# A nanobody against ribosomal protein S8

Our target is ribosomal protein S8 from Thalassiosirales.

Target sequence: MKNTIWNIATDLRNSQTSRRNFIFQPKTKLIVAFLNILWDEGFILGYKIYDSDPNLLKIFLKYKNGKPAMGSLKLISKPSHQIYYSASHLWKLDTKKSLIILTTHKGLMTIHECKQTHTGGKPLFIIK

Starting nanobody, numbered sequentially along the chain: EVQLVESGGGLVQAGGSLRLSCVASGIPVSDNTLAWYRQPPGNERDWVATIFPFGIVYADSVKGRFTVSRDNAKNTLYLQMNSLEPEDTATYYCWDPYNEIWGQGTLVTVSS

Predicted starting complex, target first:
């Protein structure tokens, strides 16, 4: 089964390159959790369940000064090699102007949330 | 102008197979989101399956029996229907959610 989060992240980046105002994704708990993070961090304008097809999420893309709000997306963990980081180890990571998203036992979390709750996890993506 | 044209419907015995086609024009089938719906006689349209750039999601009622695929060279979306049952009798439609365009539909009748 394909990694759903990687698929949505790639689709978002490609759609912003193509200057779309919105895209569609399947309505799943995991995708909703990811979109909530993106929305809270200001990378998308929002999302809703599509009126004409309740199995779809309609996601409204965000642009800043004519450029994608999500500047870059990089995969940290390789498909077959994901590394756990303790909360204390996460404090050592360089997080300059980038957002790191992790999988944890509590679900998808940002590195900031992990630090605040003393929660370790497996880093997935860096988003600028 | 965006158009979707379905074909391949017909009469088939229960347990049989059919392959439906949806030829698109004005949009690429590749790297796009398109869906199959069906409308049984006298009933509302039911979702069948949606193809995304990264994968396919099926309704529970058809999972394992129906397969969606695309032929980018022919700009065509396919619905392979196996192990057909009388309740699969419906007019099948191709749907483009971006342009909100339906095809004209193709009738599938499954006899017992």
């Amino acid at each position: 089964m394909k990694n759903t989060i990687w698929n949505i992240a790639t689709d978002l980046r490609n759609s912003q390159t193509s200057r779309r105002n919105f895209i569609f994704q399947p309505k799943t708990k995991l995708i909703v959790a990811f979109l909530n993070i993106l929305w809270d961090e200001g990378f998308i304008l929002g999302y809703k369940i599509y009126d004409s097809d309740p199995n779809l999420l309609k996601i409204f893309l965000k642009y800043k000064n004519g450029k994608p709000a999500m500047g870059s997306l990089k995969l940290i963990s390789k498909p077959s090699h994901q590394i756990y980081y303790s909360a204390s180890h996460l404090w050592k990571l360089d997080t300059k102007k980038s957002l790191i998203i992790l999988t944890t036992h509590k679900g998808l979390m940002t590195i900031h949330e992990c630090k605040q709750t003393h929660t370790g996890g497996k880093p997935l993506f860096i988003i600028k | 102008e965006v158009q979707l044209v379905e074909s391949g419907g017909g009469l088939v015995q229960a347990g049989g197979s059919l392959r439906l086609s949806c030829v698109a024009s004005g949009i690429p089938v590749s790297d796009n989101t398109l869906a199959w719906y069906r409308q049984p006689p006298g009933n509302e349209r039911d979702w069948v399956a949606t193809i995304f750039p990264f994968g396919i999601v099926y309704a529970d009622s058809v999972k394992g029996r129906f397969t969606v695929s695309r032929d980018n060279a022919k700009n065509t979306l396919y619905l392979q229907m196996n192990s057909l049952e009388p309740e699969d009798t419906a007019t099948y439609y191709c749907w483009d959610p971006y342009n909100e365009i339906w095809g004209q539909g193709t009738l599938v009748t499954v006899s017992s």

Every structure and every change in binding we discuss is a computer prediction, not a measurement.

## The CDR loops and the target's Arg20 to Pro26 stretch

We begin with Pro28Asp/Val57Lys/Tyr98His, and predicted binding is lower than for the starting design, our baseline. In that baseline, Tyr98 of CDR3 lies along the target's Arg20, Phe22, Ile23 and Phe24, hydrogen bonding to Arg20 and the Phe24 backbone. Val57 of CDR2 rests on the target's Pro26, while Pro28 of CDR1 has no lasting contact. The candidate has no reliable docked structure, so we cannot tell which swap matters.

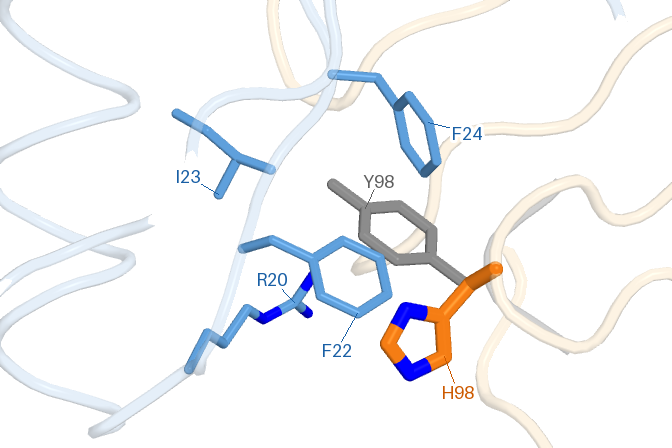
Tyr98His beside target Arg20, Phe22, Ile23 and Phe24, with the old side chain in gray, the new one in orange and target residues in blue. The close-ups each come from a single predicted structure, whose polar contacts are dashed; some don't hold up in repeat predictions, and the text doesn't count them.

With Asp31Thr/Val57Lys, the modelled association seems to deteriorate, and the binder's placement is uncertain. Asp31, in CDR1, has no steady partner to lose. Lysine brings a flexible, charged chain to the spot where valine meets the target's nonpolar Pro26 ring, a plausible mismatch, though either swap could be responsible.

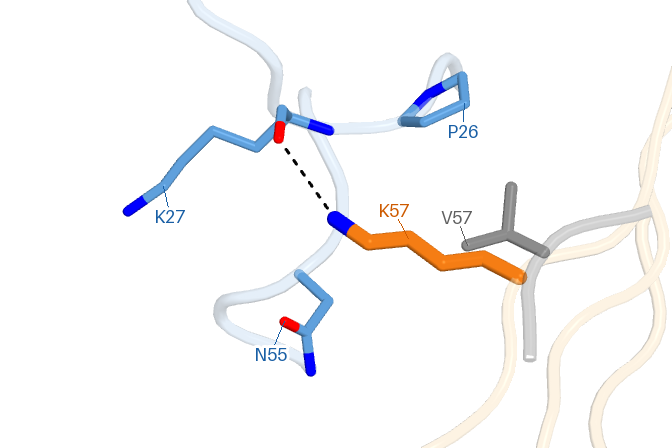
Val57Lys with target Pro26, Lys27 and Asn55.

The Val57Ile/Trp95Gln change seems to hurt predicted binding. Isoleucine is only one carbon larger than the valine against the target's Pro26, and Trp95 of CDR3 merely grazes the target's Tyr50 and Ser52. Such modest contacts do not explain why no convincing complex emerges.

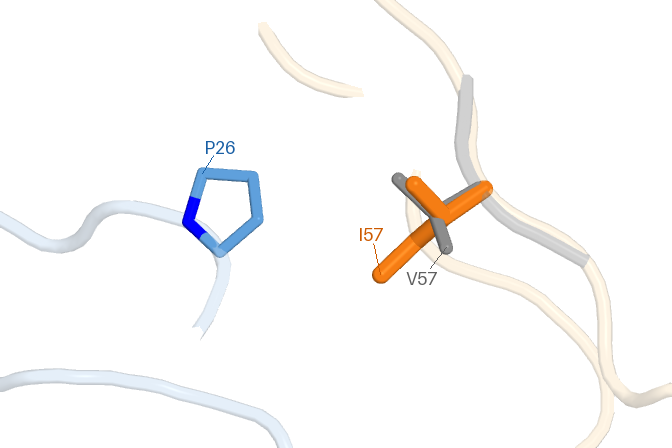
Val57Ile overlaid on the baseline pose, next to target Pro26.

For Pro97Lys/Tyr98His/Glu100Lys, expected binding is lower, with no dependable pose. Look at how much of CDR3 this touches. Besides altering Tyr98, it removes Pro97, which nestles against the target's Phe24 and Leu56 and hydrogen bonds through its backbone to the target's Tyr50. It also reverses the charge of Glu100, another hydrogen-bond partner of that tyrosine. Losing proline's rigidity may add to the cost.

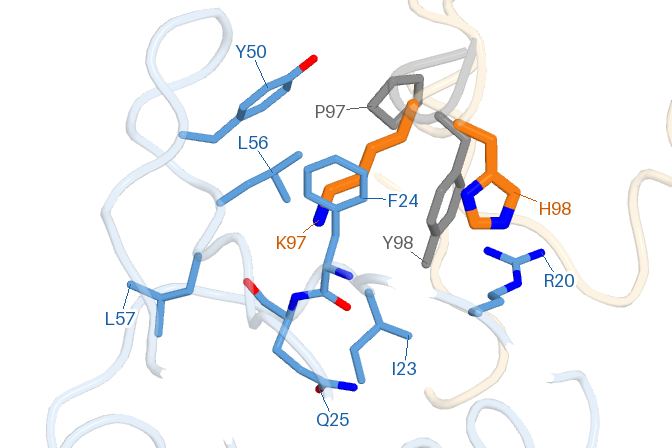
Tyr98His and Pro97Lys overlaid on the baseline pose, near target Arg20, Phe24, Tyr50 and Leu56.

With Pro53Val/Val57Leu/Tyr98His, the computed association seems to weaken, and the model cannot settle on a complex. Pro53 of CDR2 only skims the target's Asp11, and leucine keeps position 57 nonpolar. Histidine has less reach than the tyrosine it replaces, which makes it a suspect, but it has always come with other swaps.

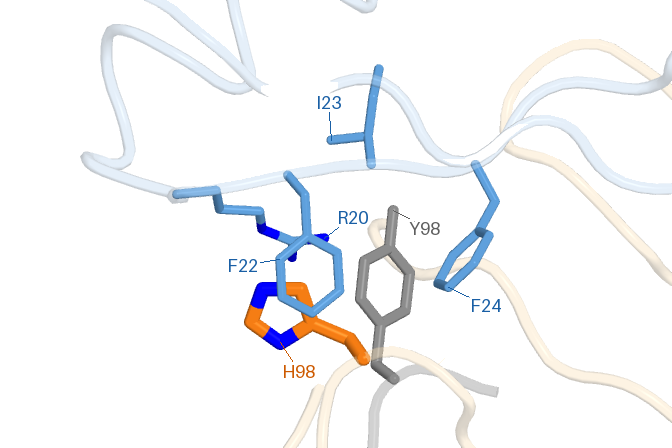
Tyr98His alongside target Arg20 and Phe22 to Phe24.

The Tyr98Asn change seems to hurt predicted binding, and here we have a swap on its own. It is enough to leave the docking uncertain. Asparagine can make hydrogen bonds, but it is probably too short to cover the target from Arg20 to Phe24 as tyrosine does.

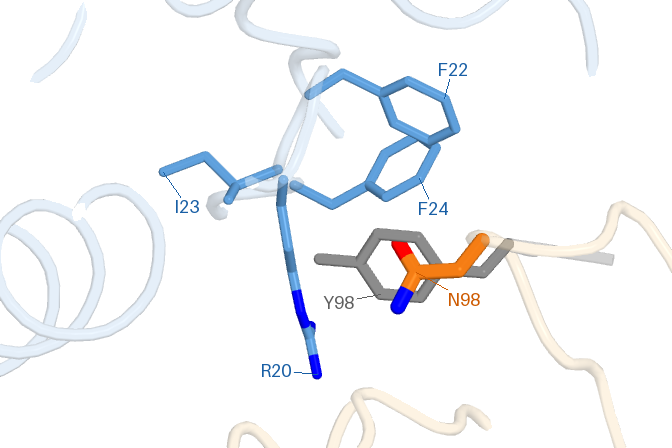
Tyr98Asn with target Arg20, Phe22, Ile23 and Phe24.

For Thr50Tyr/Phe52Tyr/Pro53Glu, all in CDR2, predicted binding is lower and no clear pose appears. The baseline's Phe52 sits against the target's Gln25, Pro26 and Leu56, and its Thr50 brushes the target's Asp53 and Leu56. A tyrosine at 50 might crowd that space, and a glutamate at 53 might repel the target's Asp11. This candidate cannot separate those effects from that of the new hydroxyl at 52.

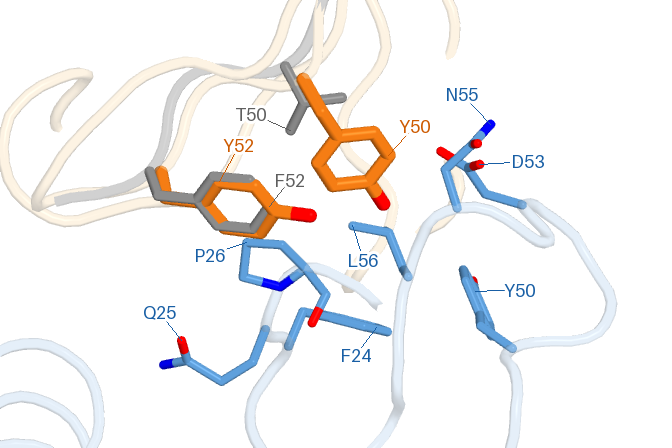
Phe52Tyr and Thr50Tyr overlaid on the baseline pose, near target Phe24 to Pro26, Asp53 and Leu56.

With Phe52Met/Val57Phe/Tyr98Ile, the modelled association seems to deteriorate. All the new side chains are hydrophobic, yet we get no trustworthy complex. The binder gives up its rings at 52 and 98 and adds bulk beside the target's Pro26. I would infer that this surface needs particular shapes, and that greasiness alone is not enough.

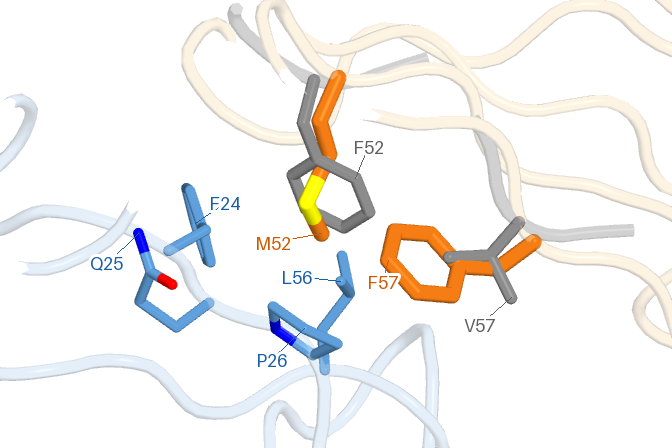
Phe52Met and Val57Phe with target Phe24, Gln25, Pro26 and Leu56.

The Asn32Ser/Phe54Asp/Tyr98Phe change seems to hurt computed binding, again leaving the pose unresolved. Asn32 of CDR1 has only a glancing contact with the target's Arg20, whereas Phe54 of CDR2 leans on the target's Asn7, Gln25 and Pro26. Aspartate trades that ring for a negative charge, and phenylalanine at 98 lacks tyrosine's hydrogen-bonding hydroxyl. Either loss could contribute.

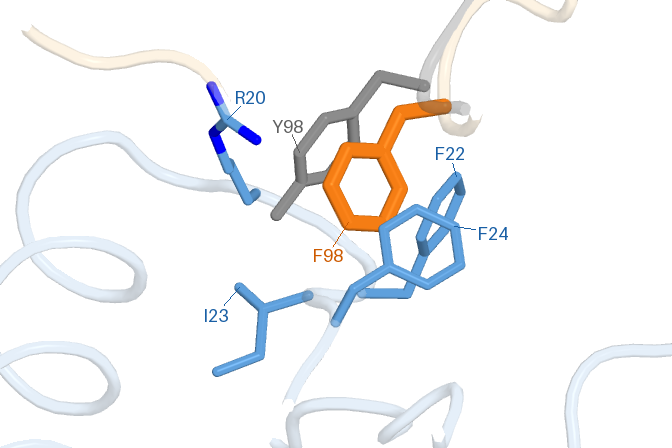
Tyr98Phe overlaid on the baseline pose, beside target Arg20 and Phe22 to Phe24.

For Phe52Tyr/Gly55Ser/Val57Thr, predicted binding is much higher, and this becomes our baseline. Tyr52 keeps the old ring's contacts with the target's Gln25, Pro26 and Leu56 and also reaches Phe24. Thr57, shaped much like valine, stays on Pro26, while Ser55 finds no steady partner. The binder's Phe54 leaves the target's Gln25 and Pro26 and picks up Thr10. CDR2 appears to reseat itself, though no single swap can claim the gain. Notice that Phe52Tyr has now appeared in both a losing and a winning combination.

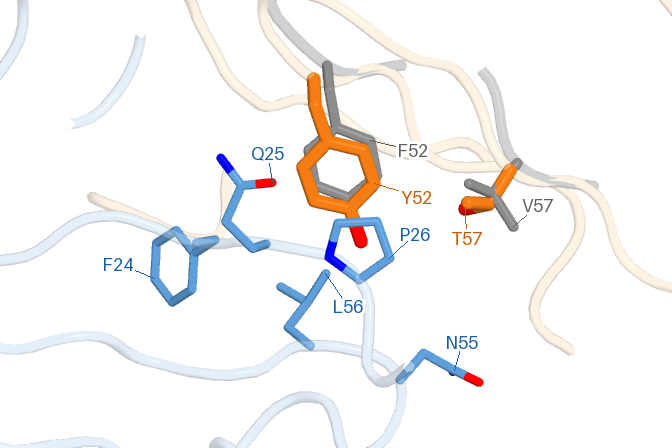
Phe52Tyr and Val57Thr with target Phe24 to Pro26, Asn55 and Leu56.

## CDR3 and the target's Tyr50 and Arg20 loops

With Ser55Arg/Glu100Trp, the modelled association seems to deteriorate sharply, and no credible pose remains. In our new baseline, Glu100 hydrogen bonds to the target's Tyr50 and Ser52. Tryptophan cannot accept those bonds as a carboxylate does, which may explain the drop, although the large, charged arginine at 55 could also interfere.

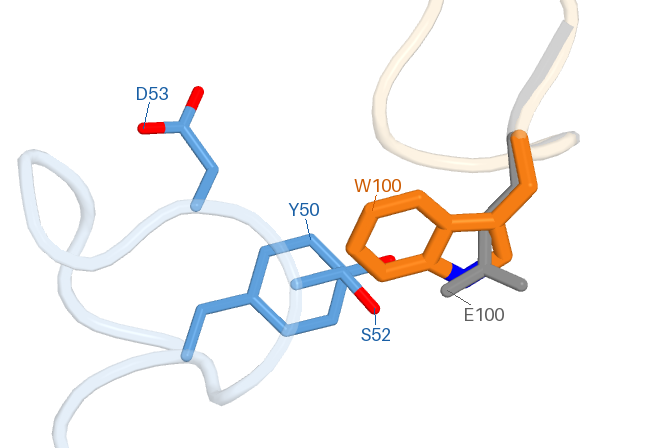
Glu100Trp overlaid on the baseline pose, near target Tyr50, Ser52 and Asp53.

The Tyr98Arg change seems to help predicted binding, so we carry it forward. You might expect otherwise, since it puts a positive charge close to the target's Arg20. But arginine still lies along Arg20, Phe22 and Phe24, and although it gives up Ile23, it hydrogen bonds to the Phe22 backbone. In CDR1, the Asp31 backbone and Asn32 also gain hydrogen bonds to Arg20. Presumably these new bonds outweigh the repulsion.

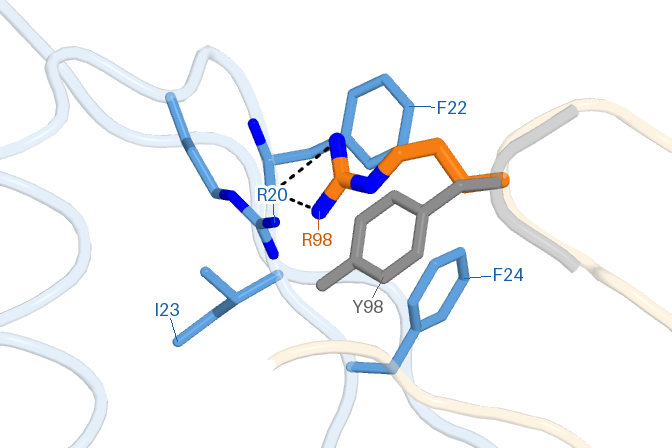
Tyr98Arg with target Arg20, Phe22, Ile23 and Phe24.

For Asp31Ser/Arg98Ser, expected binding is far lower, and the binder has no well-defined position. Serine is probably too short to replace Arg98 along the target's strand, echoing what we saw with asparagine. Asp31 bonds to the target's Arg20 through its backbone, which serine retains, but its negative charge may also help offset the neighboring arginines.

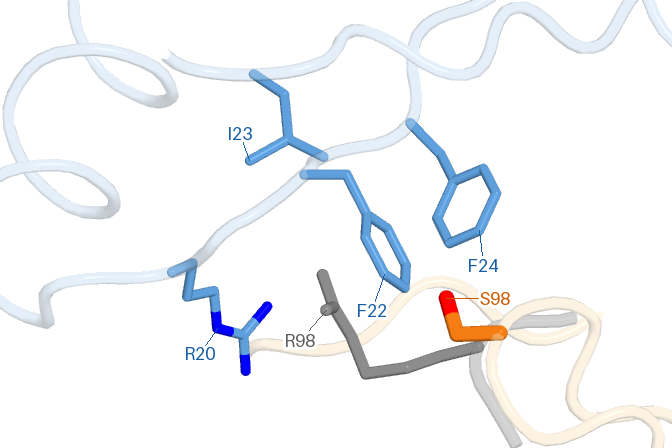
Arg98Ser overlaid on the baseline pose, beside target Arg20 and Phe22 to Phe24.

## The center of the interface and its helix and strand edges

With Tyr52Leu, the computed association seems to weaken. In the current baseline, Tyr52 contacts the target's Phe24, Gln25, Pro26 and Leu56 and hydrogen bonds to the backbone of the target's Asn55. Leucine holds on to Phe24 through Pro26 but loses Leu56 and the hydrogen bond. Because this swap stands alone, it is good evidence for the value of tyrosine, probably through its reach and its hydroxyl.

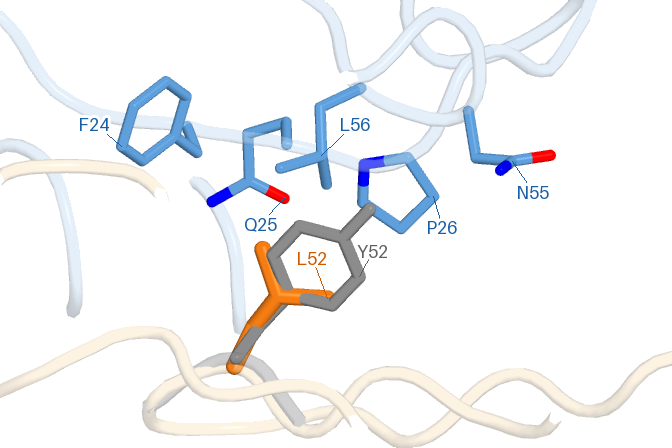
Tyr52Leu with target Phe24 to Pro26, Asn55 and Leu56.

The Asn32Leu/Tyr52Gly change seems to hurt predicted binding badly, and no reliable complex is found. Glycine removes the entire side chain from the patch around the target's Pro26, while leucine cannot make the side-chain hydrogen bond that asparagine offers to the target's Arg20. Separate footholds are probably lost together.

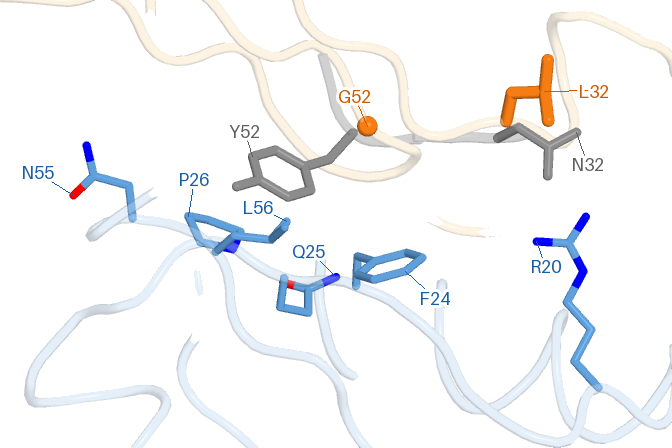
Tyr52Gly and Asn32Leu overlaid on the baseline pose, near target Arg20, Phe24 to Pro26 and Leu56.

For Tyr52Ser/Ser55Asn, predicted binding is lower. The binder's Ser52 just grazes the target's Asp11 and Gln25, and its Asn55 brushes Thr4, Ile8 and Ile31, where serine lightly touched Asn7 and Pro26. The binder seems to shift: its Thr33 bonds to the target's Phe24 backbone, its Thr50 meets Pro26, and its Trp95 meets Asp53. These new contacts apparently do not make up for the missing ring.

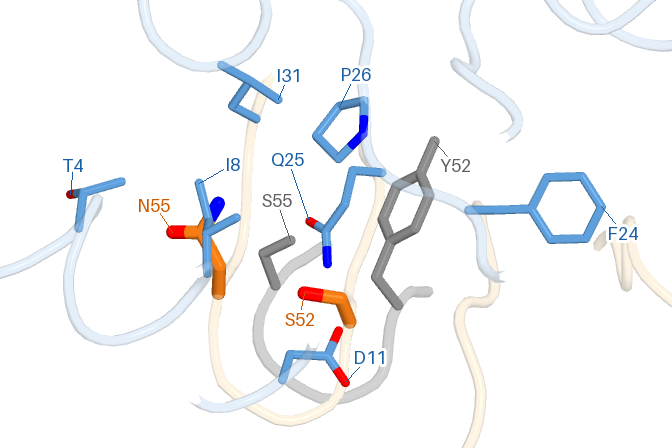
Tyr52Ser and Ser55Asn with target Thr4, Ile8, Asp11, Phe24 to Pro26 and Ile31.

With Thr50Glu/Phe54Leu, the modelled association seems to deteriorate greatly, leaving no firm pose. In this baseline the binder's Thr50 hydrogen bonds to the target's Asp53, so glutamate would likely bring like charges together. Phe54 lies against Asn7, Thr10 and Asp11 on the target's helix, with a backbone hydrogen bond to Asn7. Leucine may fit there less well, but we cannot divide the blame.

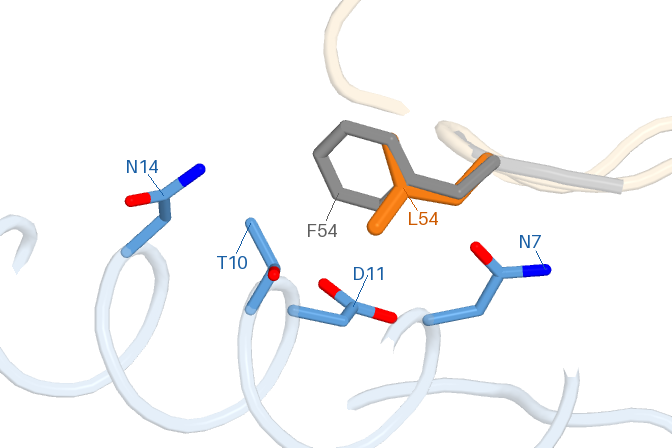
Phe54Leu overlaid on the baseline pose, near target Asn7, Thr10, Asp11 and Asn14.

The Arg98Trp change seems to hurt expected binding. Tryptophan still covers the target's Arg20, Phe22 and Phe24, and it removes the like-charge pairing, but the hydrogen bond to the Phe22 backbone disappears. That suggests that bulk is only part of the job here, and that a well-placed hydrogen-bond donor matters too.

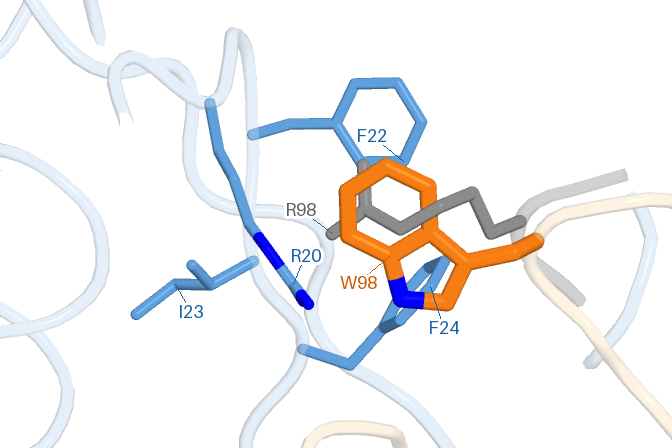
Arg98Trp with target Arg20, Phe22, Ile23 and Phe24.

For Ser30Arg/Phe54Ser, predicted binding is higher, and we keep both swaps. Position 30, in CDR1, has no steady target contact before or after. Ser54 gives up phenylalanine's contact with the target's Thr10 and its backbone bond to Asn7, but still touches Asn7 and now hydrogen bonds to Asp11 through both side chain and backbone. The binder's Ser55 also settles against Asn7. A small hydroxyl plausibly suits this polar helix face, although neither swap is tested alone.

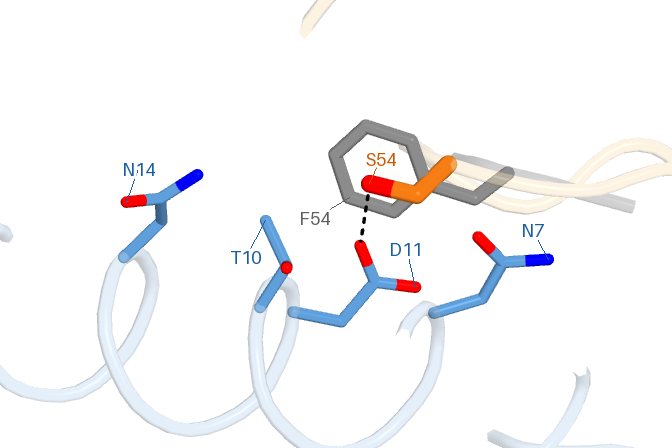
Phe54Ser with target Asn7, Thr10, Asp11 and Asn14.

## The whole interface

That last candidate is the best overall. It carries Ser30Arg/Phe52Tyr/Phe54Ser/Gly55Ser/Val57Thr/Tyr98Arg, has a confidently modelled interface, and is predicted to bind far better than the starting nanobody.

Its sequence: EVQLVESGGGLVQAGGSLRLSCVASGIPVRDNTLAWYRQPPGNERDWVATIYPSSITYADSVKGRFTVSRDNAKNTLYLQMNSLEPEDTATYYCWDPRNEIWGQGTLVTVSS

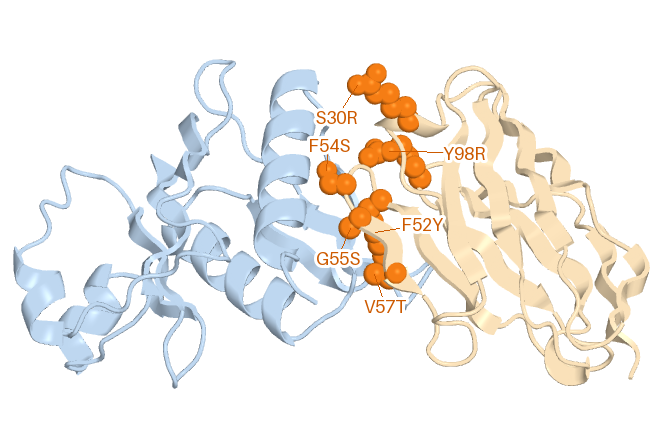
The whole final complex, with the target in pale blue, the binder in pale orange and the side chains that differ from the start as orange spheres.

So what does this target want? At the center, the predictions favor a tyrosine at binder position 52, spread over the target's Phe24, Gln25, Pro26 and Leu56. Around it, the best design has a compact Thr57 on Pro26, and Thr33 and Pro97 on Phe24.

At binder position 98, they favor a long side chain that can follow the target's strand and donate a hydrogen bond to its backbone. Arginine does best among those tried, with the binder's Asp31 and Asn32 bonding to the target's Arg20. Against the helix, they favor small polar residues, Ser54 at the target's Asp11 and Ser55 at its Asn7, though that evidence comes from combined swaps.

The favored design also keeps its hold on the target's Tyr50 to Asn55 loop. The binder's Glu100 bonds to Tyr50 and Ser52, the Pro97 backbone to Tyr50, and Trp95 to Asp53. From the framework, Tyr37 bonds to Asp53 and Asn55, and Trp47 rests on Asn55.

Finally, the predictions argue against losing the ring at binder position 52, and against a short side chain or a tryptophan in place of Arg98. More tentatively, since these changes never come alone, they discourage replacing Glu100, putting a charged or bulky residue at 57, or pointing an acidic side chain at the target's Asp53 or Asp11.